# Designing a minibinder against a MarR family protein

Target, a MarR family protein from Actinomycetes: MTASPSRGDRWTFLTNHARVLLHIARDPEVRLRDVAASIGITERATQAIVADLEAAGYLSRTRVGRRNRYTIDPTVALRHPSEADHPVGDLLDTFLHREDPPAAPASRDTAAREGERREVSGARRPEDLRT

Starting binder: PSVDELEYYVLYRGEVDEGYEAIDEFAAASSGDARALVEQIRVLYNQYVALDAAVAAAGDEDDNGELSPENNARFQVIESSIRSTLRQLRALQ

In silico complex, binder last:
Amino acid sequence: MTASPSRGDRWTFLTNHARVLLHIARDPEVRLRDVAASIGITERATQAIVADLEAAGYLSRTRVGRRNRYTIDPTVALRHPSEADHPVGDLLDTFLHREDPPAAPASRDTAAREGERREVSGARRPEDLRT
Amino acid sequence: PSVDELEYYVLYRGEVDEGYEAIDEFAAASSGDARALVEQIRVLYNQYVALDAAVAAAGDEDDNGELSPENNARFQVIESSIRSTLRQLRALQ
């Protein structure tokens, strides 16, 4: 096995805040222990990230039986000024809708009909998401 | 070496191996009082990692990964001590 890469070679596009939010969006009743394991961070860091996301208004939690259930507000803007004209829902839609391949274009466009040239790309890329 | 980068890896990144790597790299670039402060951060980081492992192993106190008030306070003490040590380290640069 080769040695681990240097830290200068380990950059990634997403922060752990984004990863935690994506896991919660995928499963609103997820255990944070399982989120931590999936991302590869401590449970303590996961709790701190959830607290940050709650304080910023991206999510809230309620207790349902023995589990927390999270609710995400997809209308809250991304935090960095360069992306603040986008709601966080744009990020979530990009990653959550990619779990299944899109259907054939003609089939998928059952309501299209004529005159739908005004359609802009609905997928906004999260490549510029920063914290 | 960058104190901001060390802070990120030990307090915010949450990846244990990267935290130790950041500490090792900073320590290797340090001497004297700065080296002593980085070694103090290593001791505190050991305590953070040990507490996180103990909380994870207990499991029954925290149904959904929520920390009890007692465990949350223990983490806050360690993290505050790390922040204080980082401030001292910044003052040396």

Every structure and binding outcome here was computed, and none was measured.

## 1. L11→Y and E61→D

Neither binder loop residue, L11 or E61, had a steady target contact. The double variant was predicted to bind better and became the current lead. The pose shifted, D61 hydrogen-bonded through its backbone to target R31, and binder R13 gained a salt bridge with target D52. Y11 made no lasting contact, so the benefit may have been partly indirect.

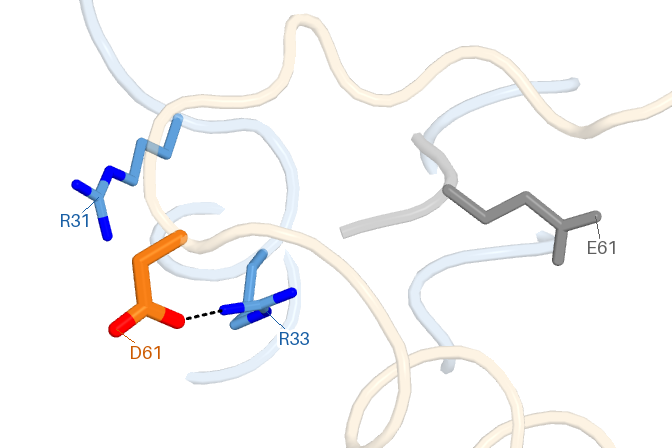
E61→D near target R31 and R33, with the old binder overlaid on the new pose (old side chain gray, new orange, target blue). The close-ups each come from a single predicted structure, whose polar contacts are dashed; a bond that most other predictions lack is treated as absent in the text.

## 2. E5→Q and F75→L

Binder E5, in helix 1, packed against target R7, and F75, in helix 4, against target R44. Mutating both made predicted binding much weaker. No reliable pose emerged. Removing a negative charge and an aromatic ring, both good partners for arginine, plausibly contributed.

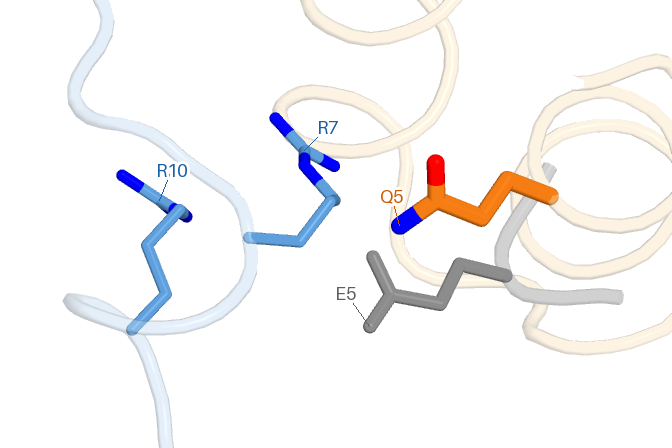
E5→Q with target R7 and R10.

## 3. Y9→W and Y48→L

Binder Y9, in helix 1, grazed target R10, while Y48, in helix 3, hydrogen-bonded to target T42 and packed against T42 and R44. This variant was likely a far poorer binder than the current lead. The pose moved, W9 only brushed target R7, and L48 lost steady contact. Leucine lacks tyrosine's hydroxyl and reach, a possible cause.

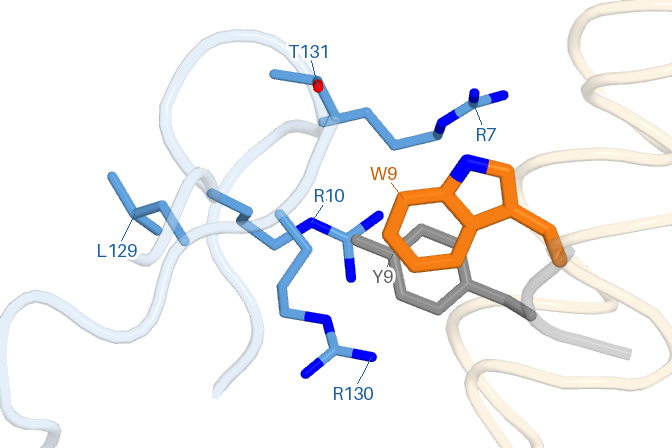
Y9→W near target R7 and R10.

## 4. A56→S and D60→E

Binder A56, in helix 3, made a backbone hydrogen bond to target R33, and loop residue D60 formed a salt bridge with target R66. For predicted binding, the pair was beneficial, and this variant became the lead. S56 hydrogen-bonded to target E43, while E60 took over the backbone bond to R33. Serine's added hydroxyl may have helped, although it was not tested alone.

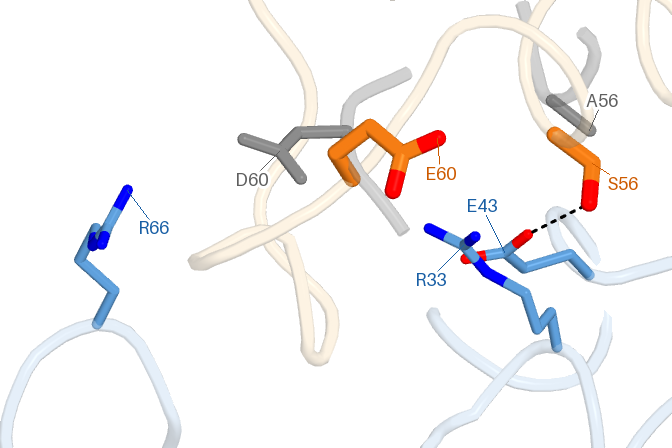
A56→S and D60→E with target R33, E43 and R66.

## 5. E15→S and D62→L

In the binder's loops, E15 formed a salt bridge with target R19 and packed against G40, while D62 lay against target R66. The variant was thought to be much less able to bind. S15 barely reached the target, and L62 had no steady partner. Losing two acids near arginines may have been costly in this background.

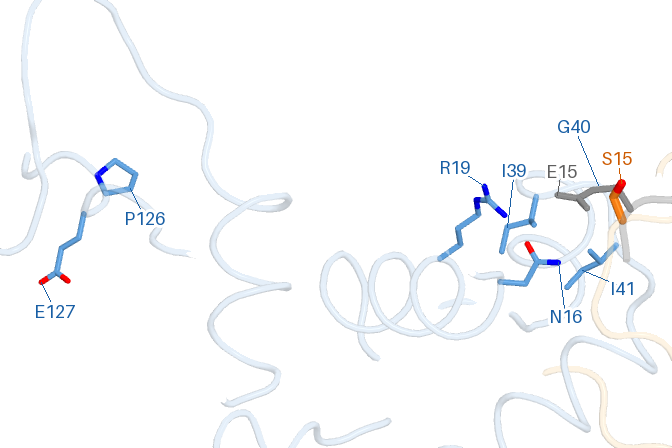
E15→S near target N16, R19, G40 and I41.

## 6. Y8→H, Y12→R, R13→Y and D63→E

Binder Y8, in helix 1, grazed target N16. In the loops, Y12 had no steady contact, D63 brushed target R33, E43 and R66, and R13 made a backbone bond to target N16 and packed against A45, A48 and I49. These mutations made modelled binding much weaker. In a shifted pose, H8 and Y13 met target R31, while R12 sat near target R33, where like charges may have repelled.

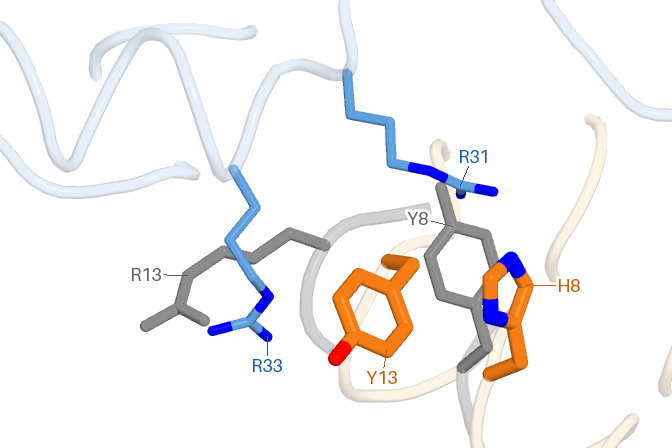
R13→Y and Y8→H near target R31 and R33, with the old binder overlaid on the new pose.

## 7. R13→L, E15→Y, V16→T and E79→Y

Binder loop residues R13 and E15 held the target contacts described above. V16, in helix 2, shared a backbone bond with target G40 and packed against I41, and E79, in helix 4, formed a salt bridge with target R44. The variant was likely far poorer than the current lead. The pose changed, and all four replacements made only glancing contact, leaving no single culprit.

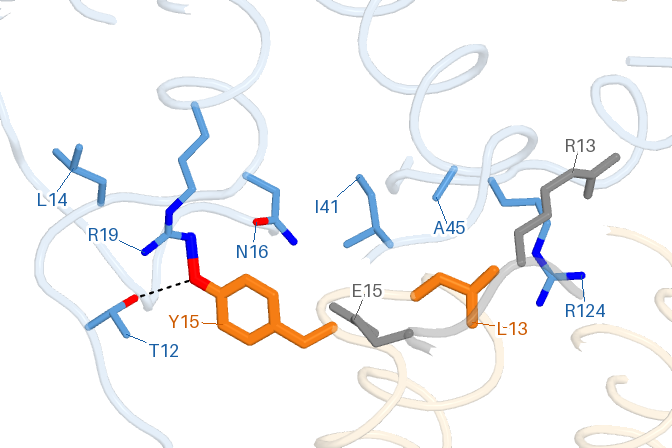
E15→Y and R13→L near target N16, R19, I41 and A45.

## 8. E60→D and D62→L

Binder loop residue E60 made a backbone bond to target R33, and D62 packed against target R66. For predicted binding, the pair was inconsequential, and the lead was retained. D60 lost steady contact, while L62 packed against target E43. Leucine was thus tolerated here, casting suspicion on E15→S in variant 5, unless E60→D compensated.

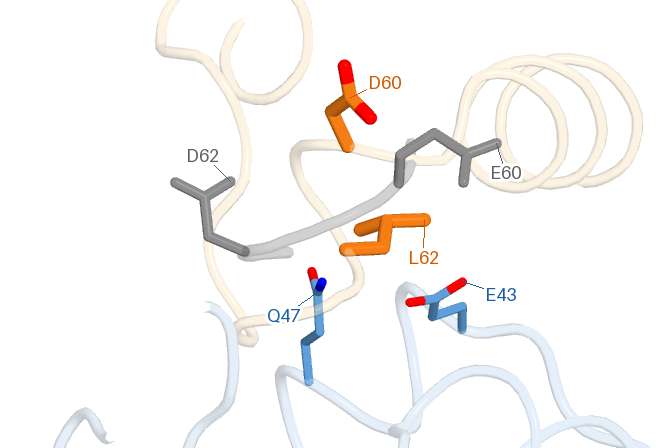
D62→L and E60→D near target E43 and Q47, with the old binder overlaid on the new pose.

## 9. E5→K and Y12→F

Binder E5, in helix 1, formed a salt bridge with target R10, whereas loop residue Y12 had no steady partner. The variant was thought to be less able to bind. K5 lost contact, and F12 only grazed target A45. Reversing the charge beside the target's arginines was a plausible cause.

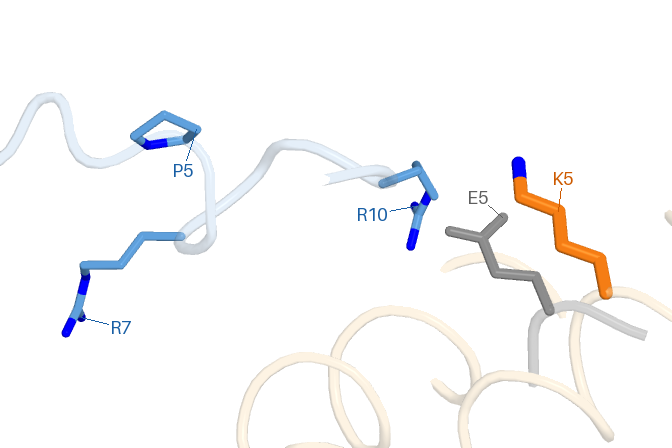
E5→K near target R7 and R10.

## 10. E66→D and L67→F

Binder loop residue E66 brushed target R63, and L67 brushed target R44 and Q47. Mutating them left predicted binding about the same, so the lead stood. D66 had no steady partner, while F67 packed against target E43, R44 and Q47. Extra packing on this polar surface brought no evident net gain.

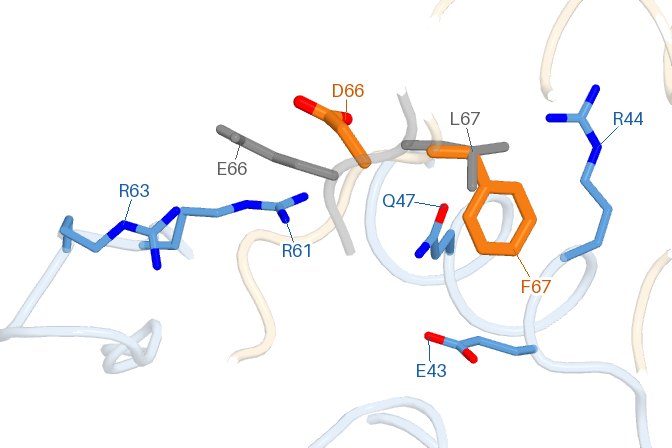
L67→F and E66→D near target E43, R44, Q47 and R63.

## 11. V16→F and D62→A

Binder V16 held helix 2 against target G40 and I41, and loop residue D62 touched target R66. This variant was likely a much poorer binder than the current lead. The pose shifted, F16 lost the backbone bond and packing, and A62 only skimmed the target. The bulky ring may have prevented the backbones from approaching closely.

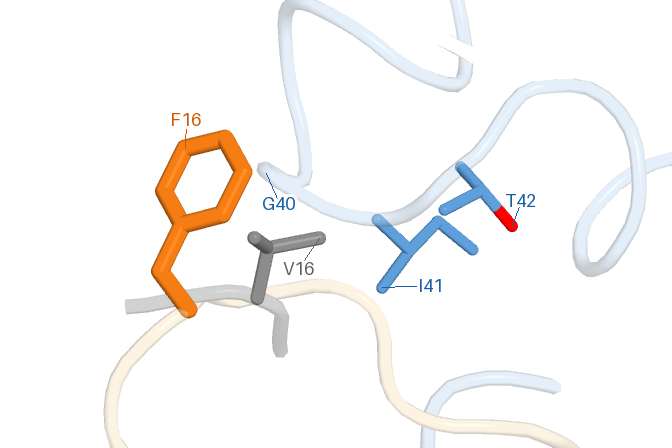
V16→F with target G40, I41 and T42.

## 12. R13→N, E15→S, E60→D and L67→D

In the binder's loops, R13 contacted target N16, A45, A48 and I49, and E15 paired with target R19. E60 bonded to target R33, and L67 grazed target R44 and Q47. For predicted binding, the combination was beneficial, and all four mutations entered the lead.

D67 formed a salt bridge with target R44, and D60 kept the backbone bond to R33. N13 and S15 made little contact, but binder Y12 now engaged target N16 and A45. The new charge pair and repositioned tyrosine may have offset the losses, which would explain why E15→S fared differently than in variant 5.

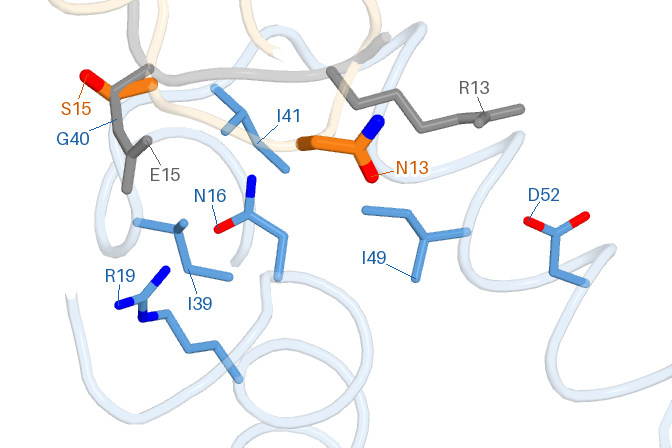
E15→S and R13→N near target N16, R19, G40, I49 and D52.

## 13. Y11→R, S15→D, D63→Q and D67→S

Among these binder loop residues, Y11 had no steady contact, S15 grazed target I39, G40 and I41, and D67 paired with target R44. D63 packed against target R31 and L32 and hydrogen-bonded to L32 and N68. The variant was thought to be far less able to bind. Its pose could not be reliably modelled, perhaps because both well-connected aspartates were removed.

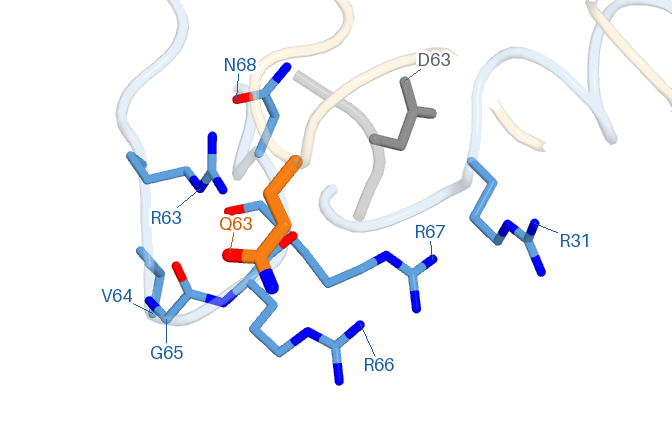
D63→Q near target R31, R67 and N68, with the variant overlaid on the earlier pose.

## 14. D61→H and F75→Y

Binder loop residue D61 formed a salt bridge with target R31, and F75, in helix 4, packed against target R44. The mutations made predicted binding weaker. Y75 preserved its packing, but H61 lay against target E43 instead, and binder D63 lost its contact with R31. The missing salt bridge seemed the likelier cause.

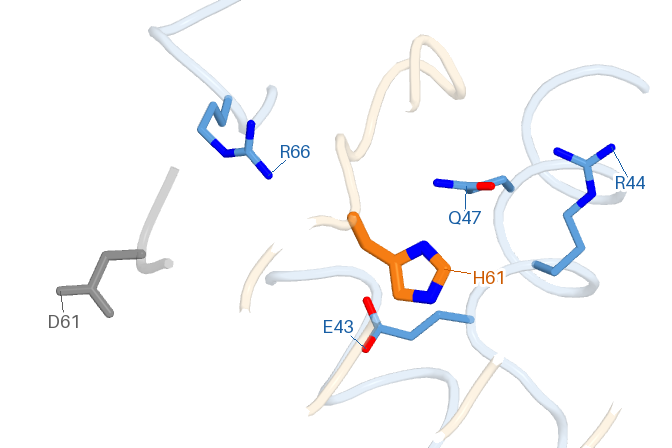
D61→H near target E43, R44 and R66, with the old binder overlaid on the new pose.

## 15. D52→L and F75→Y

Binder D52, in helix 3, packed against target T42 and E43 and hydrogen-bonded to the backbone of E43 and R44. F75 lay against target R44. This variant was likely far poorer than the current lead. The pose shifted, and L52 kept only the T42 packing. Y75 again preserved its contact, pointing to leucine's inability to accept side-chain hydrogen bonds.

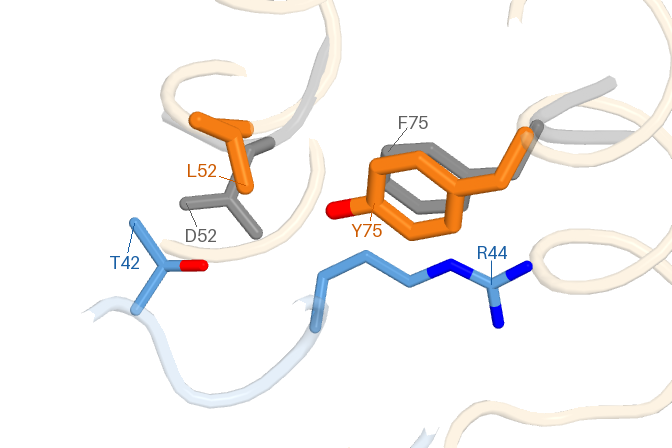
D52→L and F75→Y with target T42 and R44, the old binder overlaid on the new pose.

## 16. N64→W and F75→E

Binder loop residue N64 made a backbone bond to target N68, and F75 packed against target R44. For predicted binding, the pair was very harmful. No dependable pose remained to explain why, although tryptophan may have crowded the loop, and glutamate removed an aromatic surface.

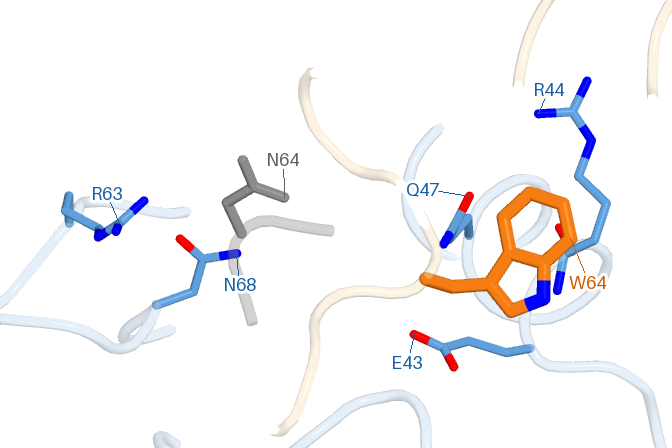
N64→W near target R44, R63 and N68, with the variant overlaid on the earlier pose.

## 17. D62→Y and D63→E

Binder loop residue D62 formed a salt bridge with target R63 and packed against R66, while D63 engaged target R31, L32 and N68. The variant was thought to be much less able to bind. The pose moved, Y62 lost steady contact, and E63 no longer held L32. Since E63 kept the charge, side-chain length may have mattered alongside the lost salt bridge.

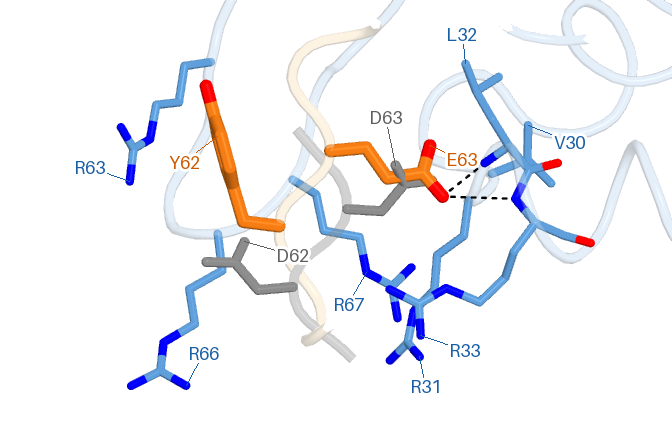
D63→E and D62→Y near target R31, L32, R63 and R66.

## What the predictions favored

Variant 12 was the best overall, predicted to bind far better than the start, with a confidently modelled interface. It carried L11→Y, R13→N, E15→S, A56→S, E61→D and L67→D, with position 60 restored to aspartate.

Final binder: PSVDELEYYVYYNGSVDEGYEAIDEFAAASSGDARALVEQIRVLYNQYVALDAAVSAAGDDDDNGEDSPENNARFQVIESSIRSTLRQLRALQ

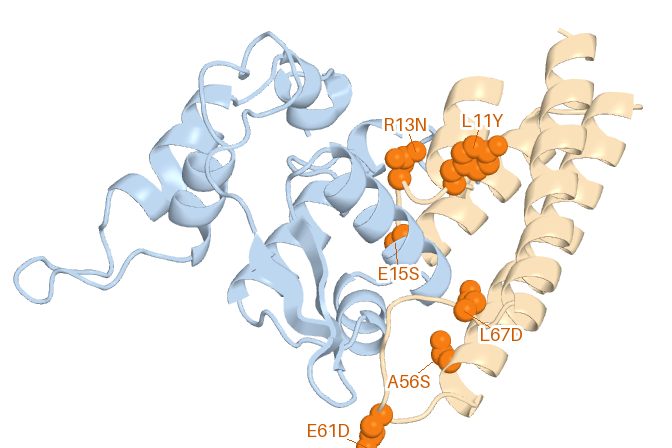
The final complex, with the target pale blue, the binder pale orange and side chains differing from the start as orange spheres.

The predictions favored acidic binder residues facing the target's arginines: E5 at R7 and R10, D61 at R31, D62 at R63, and D67 and E79 at R44. Short aspartates also suited the target's backbone, with binder D52 at E43 and R44, and D63 at L32.

Elsewhere, they favored aromatic binder residues at Y48 and F75 against target R44, and at Y12 against target A45, A48 and I49. Compact V16 suited target G40 and I41, and the hydroxyl-bearing S56 suited target E43.

Because mutations were always combined, individual preferences remained inferences. The predictions argued against positive charge at binder positions 5 and 12, bulky rings at 16 and 64, leucine at 48 and 52, and longer side chains at 63.